Mutating a minibinder against an archaeal putative adenylate kinase

The target is a putative adenylate kinase from Archaea: MTLFAITGTPGTGKTSVSAELRSRGYDVIDMNAHIRSHGLLGELDKERDTHEVDLEDLNDSLQAYREDDELHLMDSHLSHFMDCSGIVVLRCDPNILSKRLEARGYSCEKVLENVQSEVLDVILCEAMDSDIPVYEVDCSKGDVSDSADSIEEILKGEFDNYFPGKTDWSQEMDRWF

The starting binder is: MRAKLIRNEDGTYTIILDDTGEEFLVLEAYPMRIGNRIIAKLIMEDEDGNIFVASALIDADDPNGPVVIFMLLRIR

Structure prediction before any mutation:
């Protein structure tokens, strides 16, 4: 019962925040390495819908972490589909997110798709569609240390500033749609 | 929170919250299909003319089924 999910739209800062948490001594599961080492990655035949079938196998593969008394964190855009004790959804201002994704070399189409997903709260809604507690952390400022501090507060049970609904991108709909 | 999505005779839509019975006329919708679900941002108006934004999760395979509303926020 000591497995937490860190998730968010690509570009919200998940990787940087996870690296910071690791430097602070937290066990952040390298989900890509875990998937590969457990033979969970489908071949080139995986479609975006096929990832949903892999979710059940991925979830089952994490059982040892759930039974462990040590704290473990998942860092993946799929983390919120896993059985866990809590889900932290990283958020990012769509205009800042756009620039981050462009800097990664995403095509214009991929940038728009991810920014629209963030504006529409897609990851947050997917996370909230379960009985698992969900929290939000706004990573727009880009200060990795502050974001990691926020996650630590959540892990300690200090939830007051992190309940869902604190982030509202509705004023961005006209720009991005 | 659970809700019903009702198609009005003029082709507009009304959201009715299960818990409170509050009714909202949908003024704008921004949908995105994700697998077998639709996630939409809605701009809605209550009976008093107050304007709200909310996120809705809808089963794409059951358009008459229940809707889940998240993050209902008054914006005007």
């Amino acid at each position: 019962m000591t497995l937490f999910a860190i998730t968010g739209t690509p570009g919200t800062g998940k990787t940087s925040v996870s690296a910071e948490l690791r430097s602070r001594g937290y066990d952040v599961i390298d989900m890509n390495a875990h998937i590969r080492s457990h033979g969970l990655l489908g071949e080139l035949d995986k479609e975006r819908d096929t990832h949903e079938v892999d979710l059940e196998d991925l979830n089952d593969s994490l059982q040892a972490y759930r039974e462990d008394d040590e704290l473990h964190l998942m860092d993946s855009h799929l983390s919120h589909f896993m059985d866990c004790s809590g889900i932290v959804v990283l958020r990012c201002d769509p205009n800042i997110l756009s620039k981050r994704l462009e800097a990664r070399g995403y095509s214009c189409e991929k940038v728009l798709e991810n920014v629209q997903s963030e504006v529409l709260d897609v990851i947050l809604c997917e996370a909230m569609d379960s009985d698992i507690p969900v929290y939000e952390v706004d990573c727009s400022k880009g200060d990795v240390s502050d974001s990691a501090d926020s996650i630590e507060e959540i892990l300690k049970g200090e939830f007051d500033n992190y309940f869902p609904g604190k982030t509202d991108w509705s004023q961005e709909m006209d720009r991005w749609f | 929170m659970r809700a019903k999505l009702i198609r009005n005779e003029d082709g507009t839509y009304t959201i009715i919250l299960d818990d409170t019975g509050e009714e909202f006329l949908v003024l704008e919708a921004y949908p995105m299909r994700i697998g077998n679900r639709i996630i939409a941002k809605l701009i809605m108006e209550d009976e008093d003319g107050n304007i709200f934004v909310a996120s809705a999760l809808i089963d794409a395979d059951d358009p008459n089924g229940p809707v889940v509303i998240f993050m209902l926020l008054r914006i005007r």

Nothing here is measured in a lab: the structures are computed, and each effect is judged from the predicted interface.

Step 1. We mutate the binder's Leu73 to Arg, and the modelled interface improves. On the binder's last strand, leucine only grazes Asp168 in a target loop. Arginine is longer and positively charged, and forms a salt bridge with that aspartate, which probably explains the gain. The binder's Lys41 also picks up contact with the target's Leu120. We carry Arg73 forward.

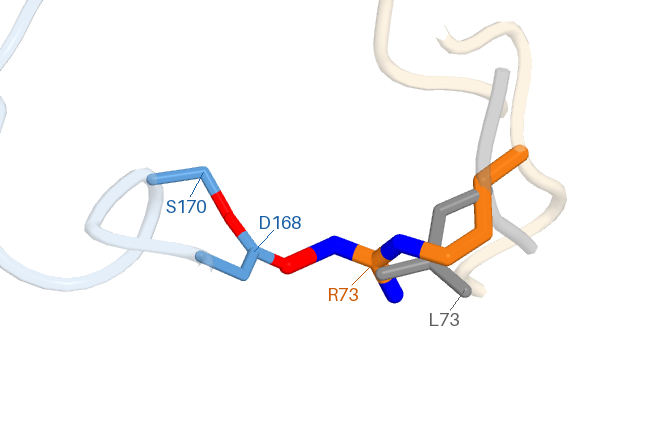
Leu73 to Arg beside Asp168 and Ser170, with the old side chain gray, the new one orange and the target's residues blue. Only one of the repeated predictions is pictured each time, with dashes for its possible hydrogen bonds; some don't hold up in repeat predictions, and the text doesn't count them.

Step 2. Tyr30 to Ile and Phe70 to Trp together give much lower predicted affinity. Tyr30 lies against the target's Met173 and Phe177 and hydrogen-bonds to Asp174. Isoleucine keeps the hydrophobic contacts and adds Leu120, but cannot make that bond. Trp70 meets the same target residues as phenylalanine: Cys125, Met128 and Asp129. Either the missing hydroxyl or the bulkier ring could be responsible, and we keep neither mutation.

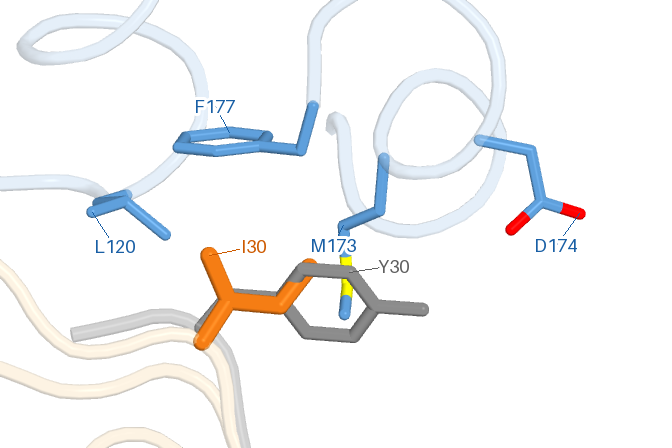
Tyr30 to Ile, with the target's Leu120, Met173, Asp174 and Phe177.

Step 3. Met71 to Val is predicted to diminish binding. From a binder loop, methionine reaches the target's Asp121, Leu124, Met128 and Gly165, whereas valine just brushes the first two. Arg73 gains a hydrogen bond to the target's Gly165 backbone, but this apparently cannot offset the lost packing. Methionine stays.

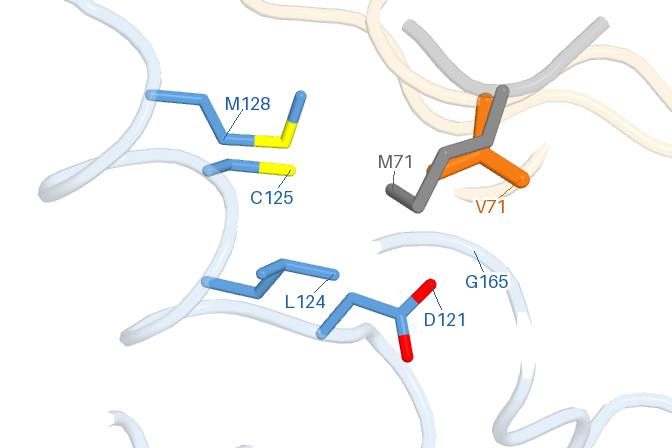
Met71 to Val, with the target's Asp121, Leu124, Cys125, Met128 and Gly165.

Step 4. With Lys41 to Tyr, Leu57 to Ser, Val68 to Leu and Arg73 to Tyr, the modelled interface deteriorates sharply. No reliable binding arrangement emerges, so we can only reason from the old contacts. Lys41 and Arg73 pair with the target's Asp121 and Asp168, and tyrosine supplies neither charge. Leu57 rests on the target's Asp129, which Val68 scarcely reaches. Losing two salt bridges is a plausible cause, and we discard the set.

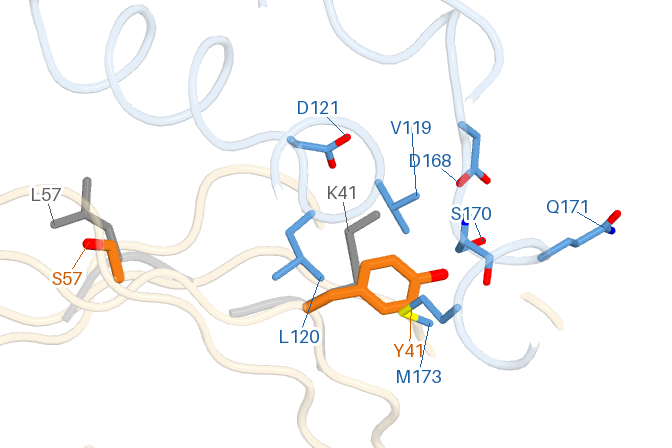
Lys41 to Tyr and Leu57 to Ser, laid onto the earlier design's pose, with the target's Val119, Leu120, Asp121, Asp168, Ser170 and Met173.

Step 5. A variant with Met32 to Tyr, Ile39 to Ala, Met71 to Lys and Arg73 to Pro is predicted to bind more weakly. The binder shifts on the target. Tyr32 leaves the target's Gln116 and Ser117 for Met173 and Phe177, Ala39 exchanges Val122 and Cys125 for Leu120, and Lys71 finds no lasting partner. Pro73 cannot pair with Asp168. The binder's Met1 and Arg2 now engage the target's Met128 and Asp129, but Arg37 loses its salt bridge to Asp129. The new contacts seem not to replace the old, and the best design so far stands.

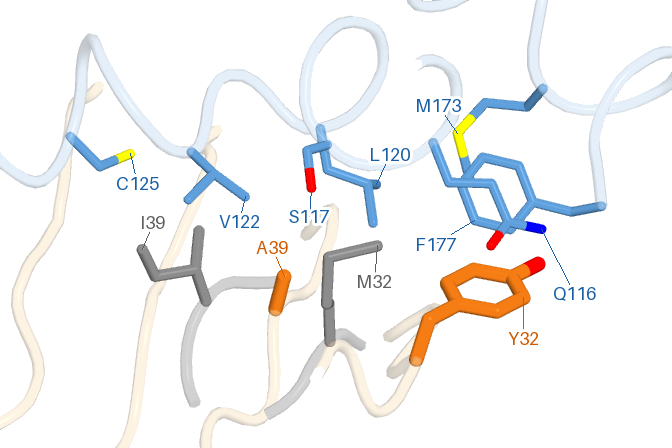
Met32 to Tyr and Ile39 to Ala, with the target's Gln116, Ser117, Leu120, Val122, Cys125, Met173 and Phe177.

Step 6. Next come Ile15 to Val, Met32 to Arg, Asp62 to Asn and Arg73 to Val, and predicted affinity is far lower. The binder's placement becomes uncertain. Positions 15 and 62 have no regular target contact, so suspicion falls on the others. Arg32 puts a charge where methionine fits against the target's Gln116, Ser117 and Leu120, and Val73 removes the partner of Asp168. We keep none of these.

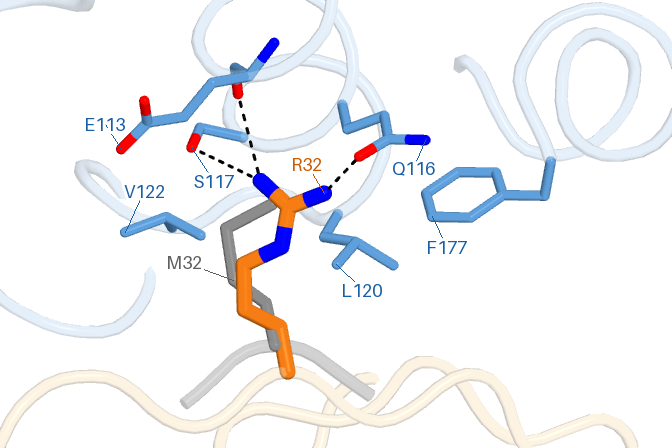
Met32 to Arg, with the target's Glu113, Gln116, Ser117, Leu120, Val122 and Phe177.

Step 7. Combining Tyr30 to His, Arg37 to Tyr, Ser55 to Thr and Phe70 to Tyr is predicted to be strongly deleterious. The complex cannot be modelled with confidence. Tyr37 gives up the charge that pairs with the target's Asp129, and Thr55 adds a branch where serine hydrogen-bonds to Asp121. Both aromatic packing positions also change. We cannot separate these effects, and drop all four mutations.

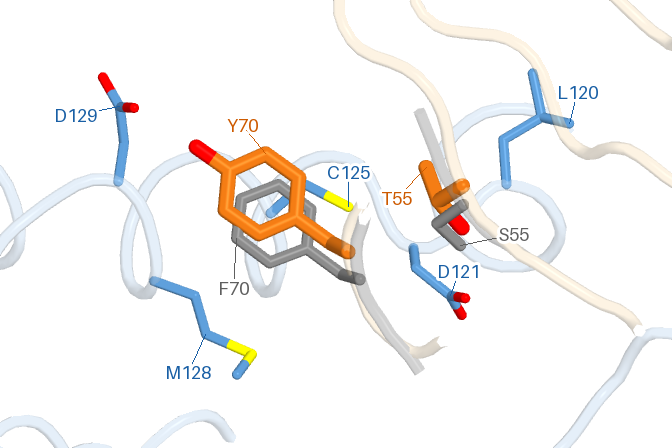
Phe70 to Tyr and Ser55 to Thr, with the target's Leu120, Asp121, Cys125, Met128 and Asp129.

Step 8. Met32 to Tyr with Met71 to His is predicted to diminish binding greatly. No dependable pose is found. Two flexible hydrophobic side chains become stiffer, more polar rings, which may fit poorly against the target's Leu120 and its Leu124 and Met128, respectively. Both methionines remain.

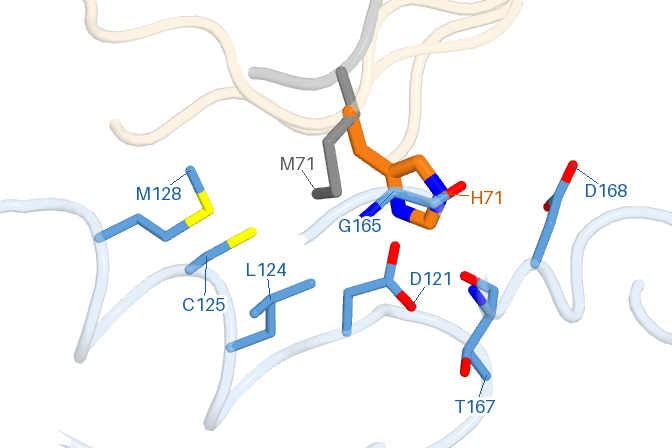
Met71 to His, with the target's Asp121, Leu124, Cys125, Met128, Gly165, Thr167 and Asp168.

Step 9. After Tyr30 to Val, Lys41 to Tyr, Ser55 to Leu and Arg73 to His, the binder is predicted to bind much more weakly. Again its position is unresolved. The target's Asp121 loses both its salt-bridge partner, Lys41, and its hydrogen-bond partner, Ser55. Valine offers less surface to Met173 and Phe177, and histidine is shorter than arginine and usually uncharged. These losses probably add up, and we set the variant aside.

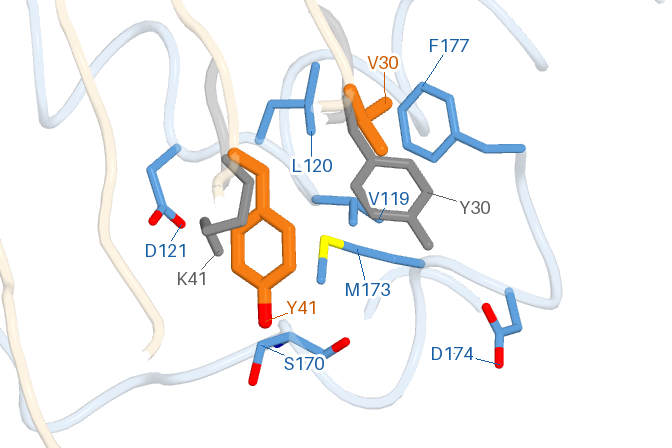
Lys41 to Tyr and Tyr30 to Val, laid onto the earlier design's pose, with the target's Leu120, Asp121, Ser170, Met173, Asp174 and Phe177.

Step 10. Met71 to Phe with Leu72 to Pro is predicted to boost binding. Phe71 keeps the target's Leu124, Met128 and Gly165, and trades Asp121 for Pro164. Given the valine result, a large nonpolar side chain seems to suit this patch. Residue 72 stays off the target, though proline may stiffen the binder's loop, so neither mutation gets sole credit. The binder's Arg73 gains a hydrogen bond to the Gly165 backbone and Val53 meets Ser170, while Ile43 and Phe70 let go of Met173 and Asp129. Both mutations join the best design so far.

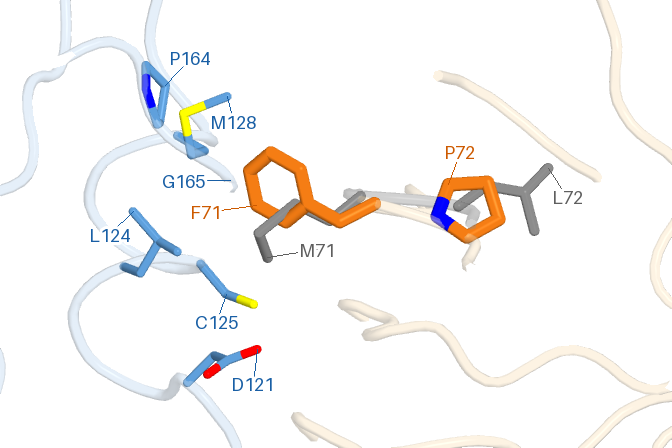
Met71 to Phe and Leu72 to Pro, with the target's Asp121, Leu124, Cys125, Met128, Pro164 and Gly165.

Step 11. We try Tyr30 to Ile with Lys41 to Gln, and the modelled interface deteriorates greatly. Ile30 again touches the target's Leu120, Met173 and Phe177. Gln41 preserves lysine's packing on Leu120 and Met173, but loses the salt bridge to Asp121 and a hydrogen bond to Ser170. This suggests that the charge matters, although Ile30 also features in the large drop at step 2. Neither is retained.

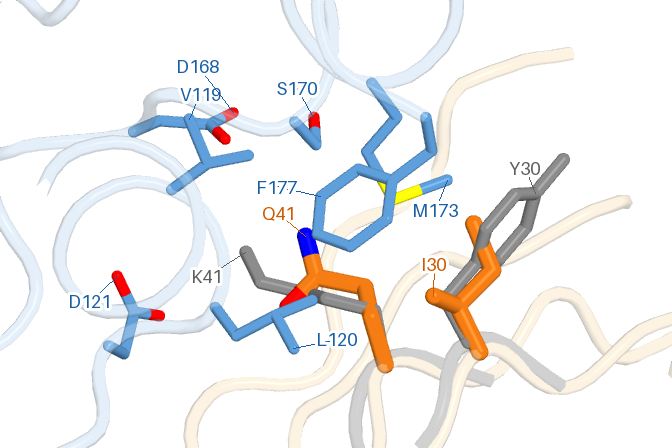
Lys41 to Gln and Tyr30 to Ile, with the target's Leu120, Asp121, Ser170, Met173 and Phe177.

Step 12. Phe70 to Ile, on its own, makes predicted affinity much lower. Both side chains touch the target's Cys125 and Met128, and elsewhere the binder's Lys41 loses contact with Leu120. The contacts hardly explain so large an effect. Perhaps the flat ring fits against these sulfur-containing side chains better than a branched chain does. Phenylalanine stays.

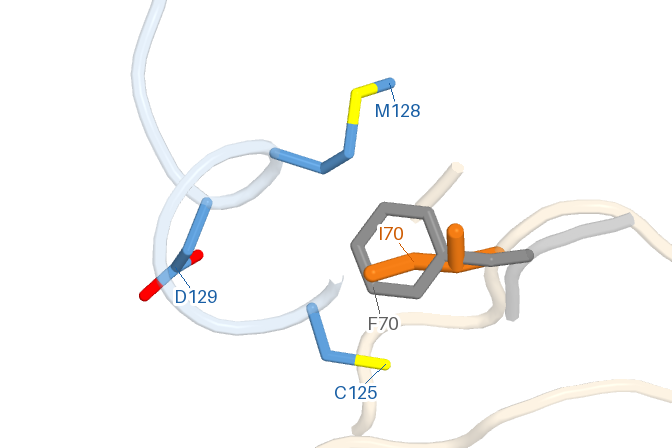
Phe70 to Ile, with the target's Cys125, Met128 and Asp129.

Step 13. Asp19 to Glu is predicted to be about neutral. This binder loop position makes no sustained contact with the target in either form, and the charge is unchanged. We keep aspartate.

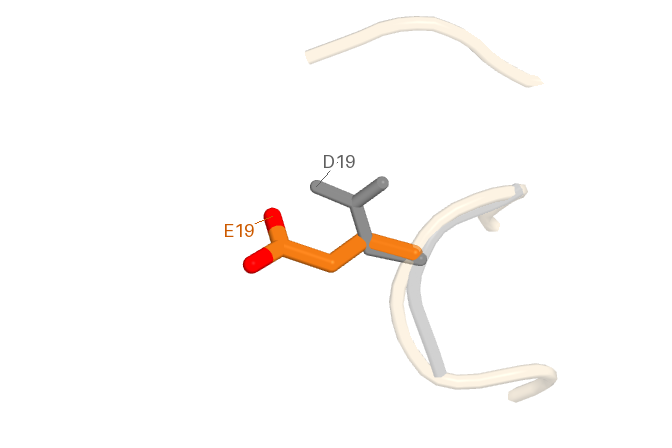
Asp19 to Glu, with no target residue close enough to be drawn.

Step 14. Pro31 to Asp, Met32 to Phe, Arg37 to Met and Phe70 to Trp are together predicted to be highly deleterious. Residue 31 skims the target's Leu120 before and after. Phe32 leaves Gln116 and Leu120 for Glu113 and Val122, and Met37 loses the salt bridge to Asp129. Trp70 touches that aspartate but cannot balance its charge. The lost bridge and altered packing are likely contributors, and we adopt nothing.

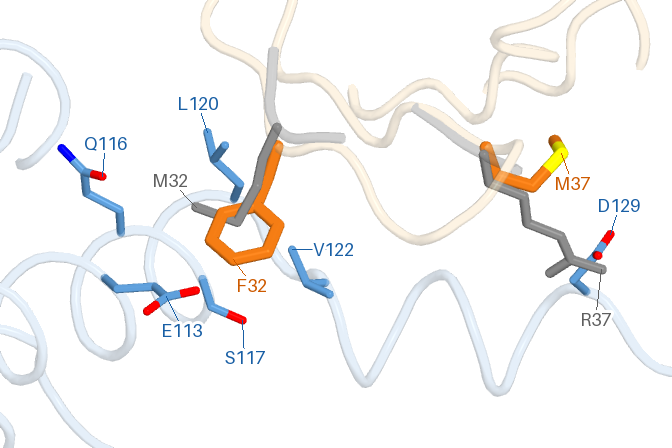
Met32 to Phe and Arg37 to Met, with the target's Glu113, Gln116, Ser117, Leu120, Val122 and Asp129.

Step 15. With Ile15 to Val, Phe52 to Tyr, Pro63 to Glu and Val68 to Ser, the binder is predicted to bind more tightly. The first three positions remain clear of the target, and serine, like valine, only grazes its Asp129. The contacts do not explain the gain, which may come indirectly through the binder's fold. All four are carried forward.

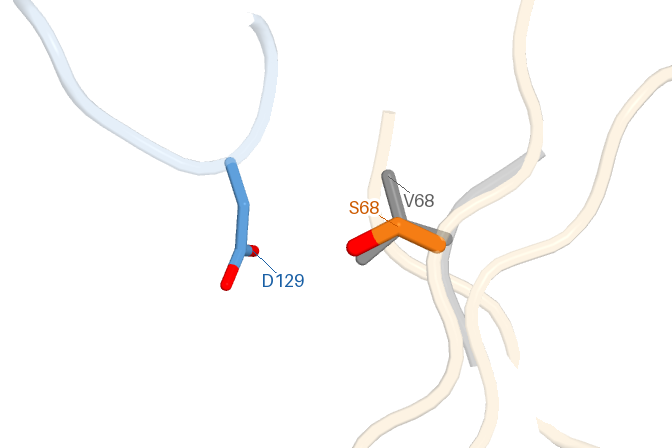
Val68 to Ser, with the target's Asp129.

The best design overall combines steps 1, 10 and 15, and has a confidently modelled interface and far higher predicted affinity than the start: MRAKLIRNEDGTYTVILDDTGEEFLVLEAYPMRIGNRIIAKLIMEDEDGNIYVASALIDADDENGPVSIFFPRRIR

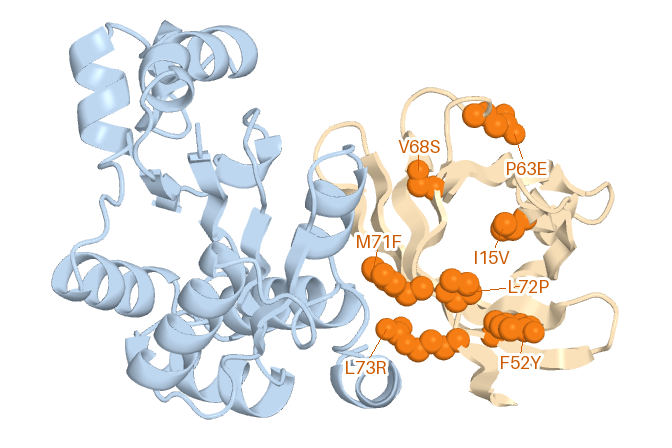
The whole final complex, target pale blue and binder pale orange, with side chains that differ from the start as orange spheres.

What does this target want from a binder? The predictions favor positive charges facing its aspartates: Lys41 at Asp121, supported by a hydrogen bond from Ser55; Arg37 at Asp129, joined in the final model by Arg2; and Arg73 at Asp168. Of these, only Arg73 is tested by a single mutation.

They also favor well-fitted hydrophobic packing. The binder's Phe70 covers the target's Cys125 and Met128, while a large nonpolar residue at 71, best seen as phenylalanine beside Pro72, reaches Leu124, Met128 and Pro164. Tyr30 lies on the target's Met173 and Phe177, Met32 on Leu120, and Ile34 and Ile39 on Val122.

The clearest things to avoid are branched aliphatic replacements such as isoleucine at 70 and valine at 71. Removing the positive charges, replacing Tyr30 or Met32, enlarging Phe70 and putting a polar residue at 71 are also disfavored, though that evidence comes only from combined mutations.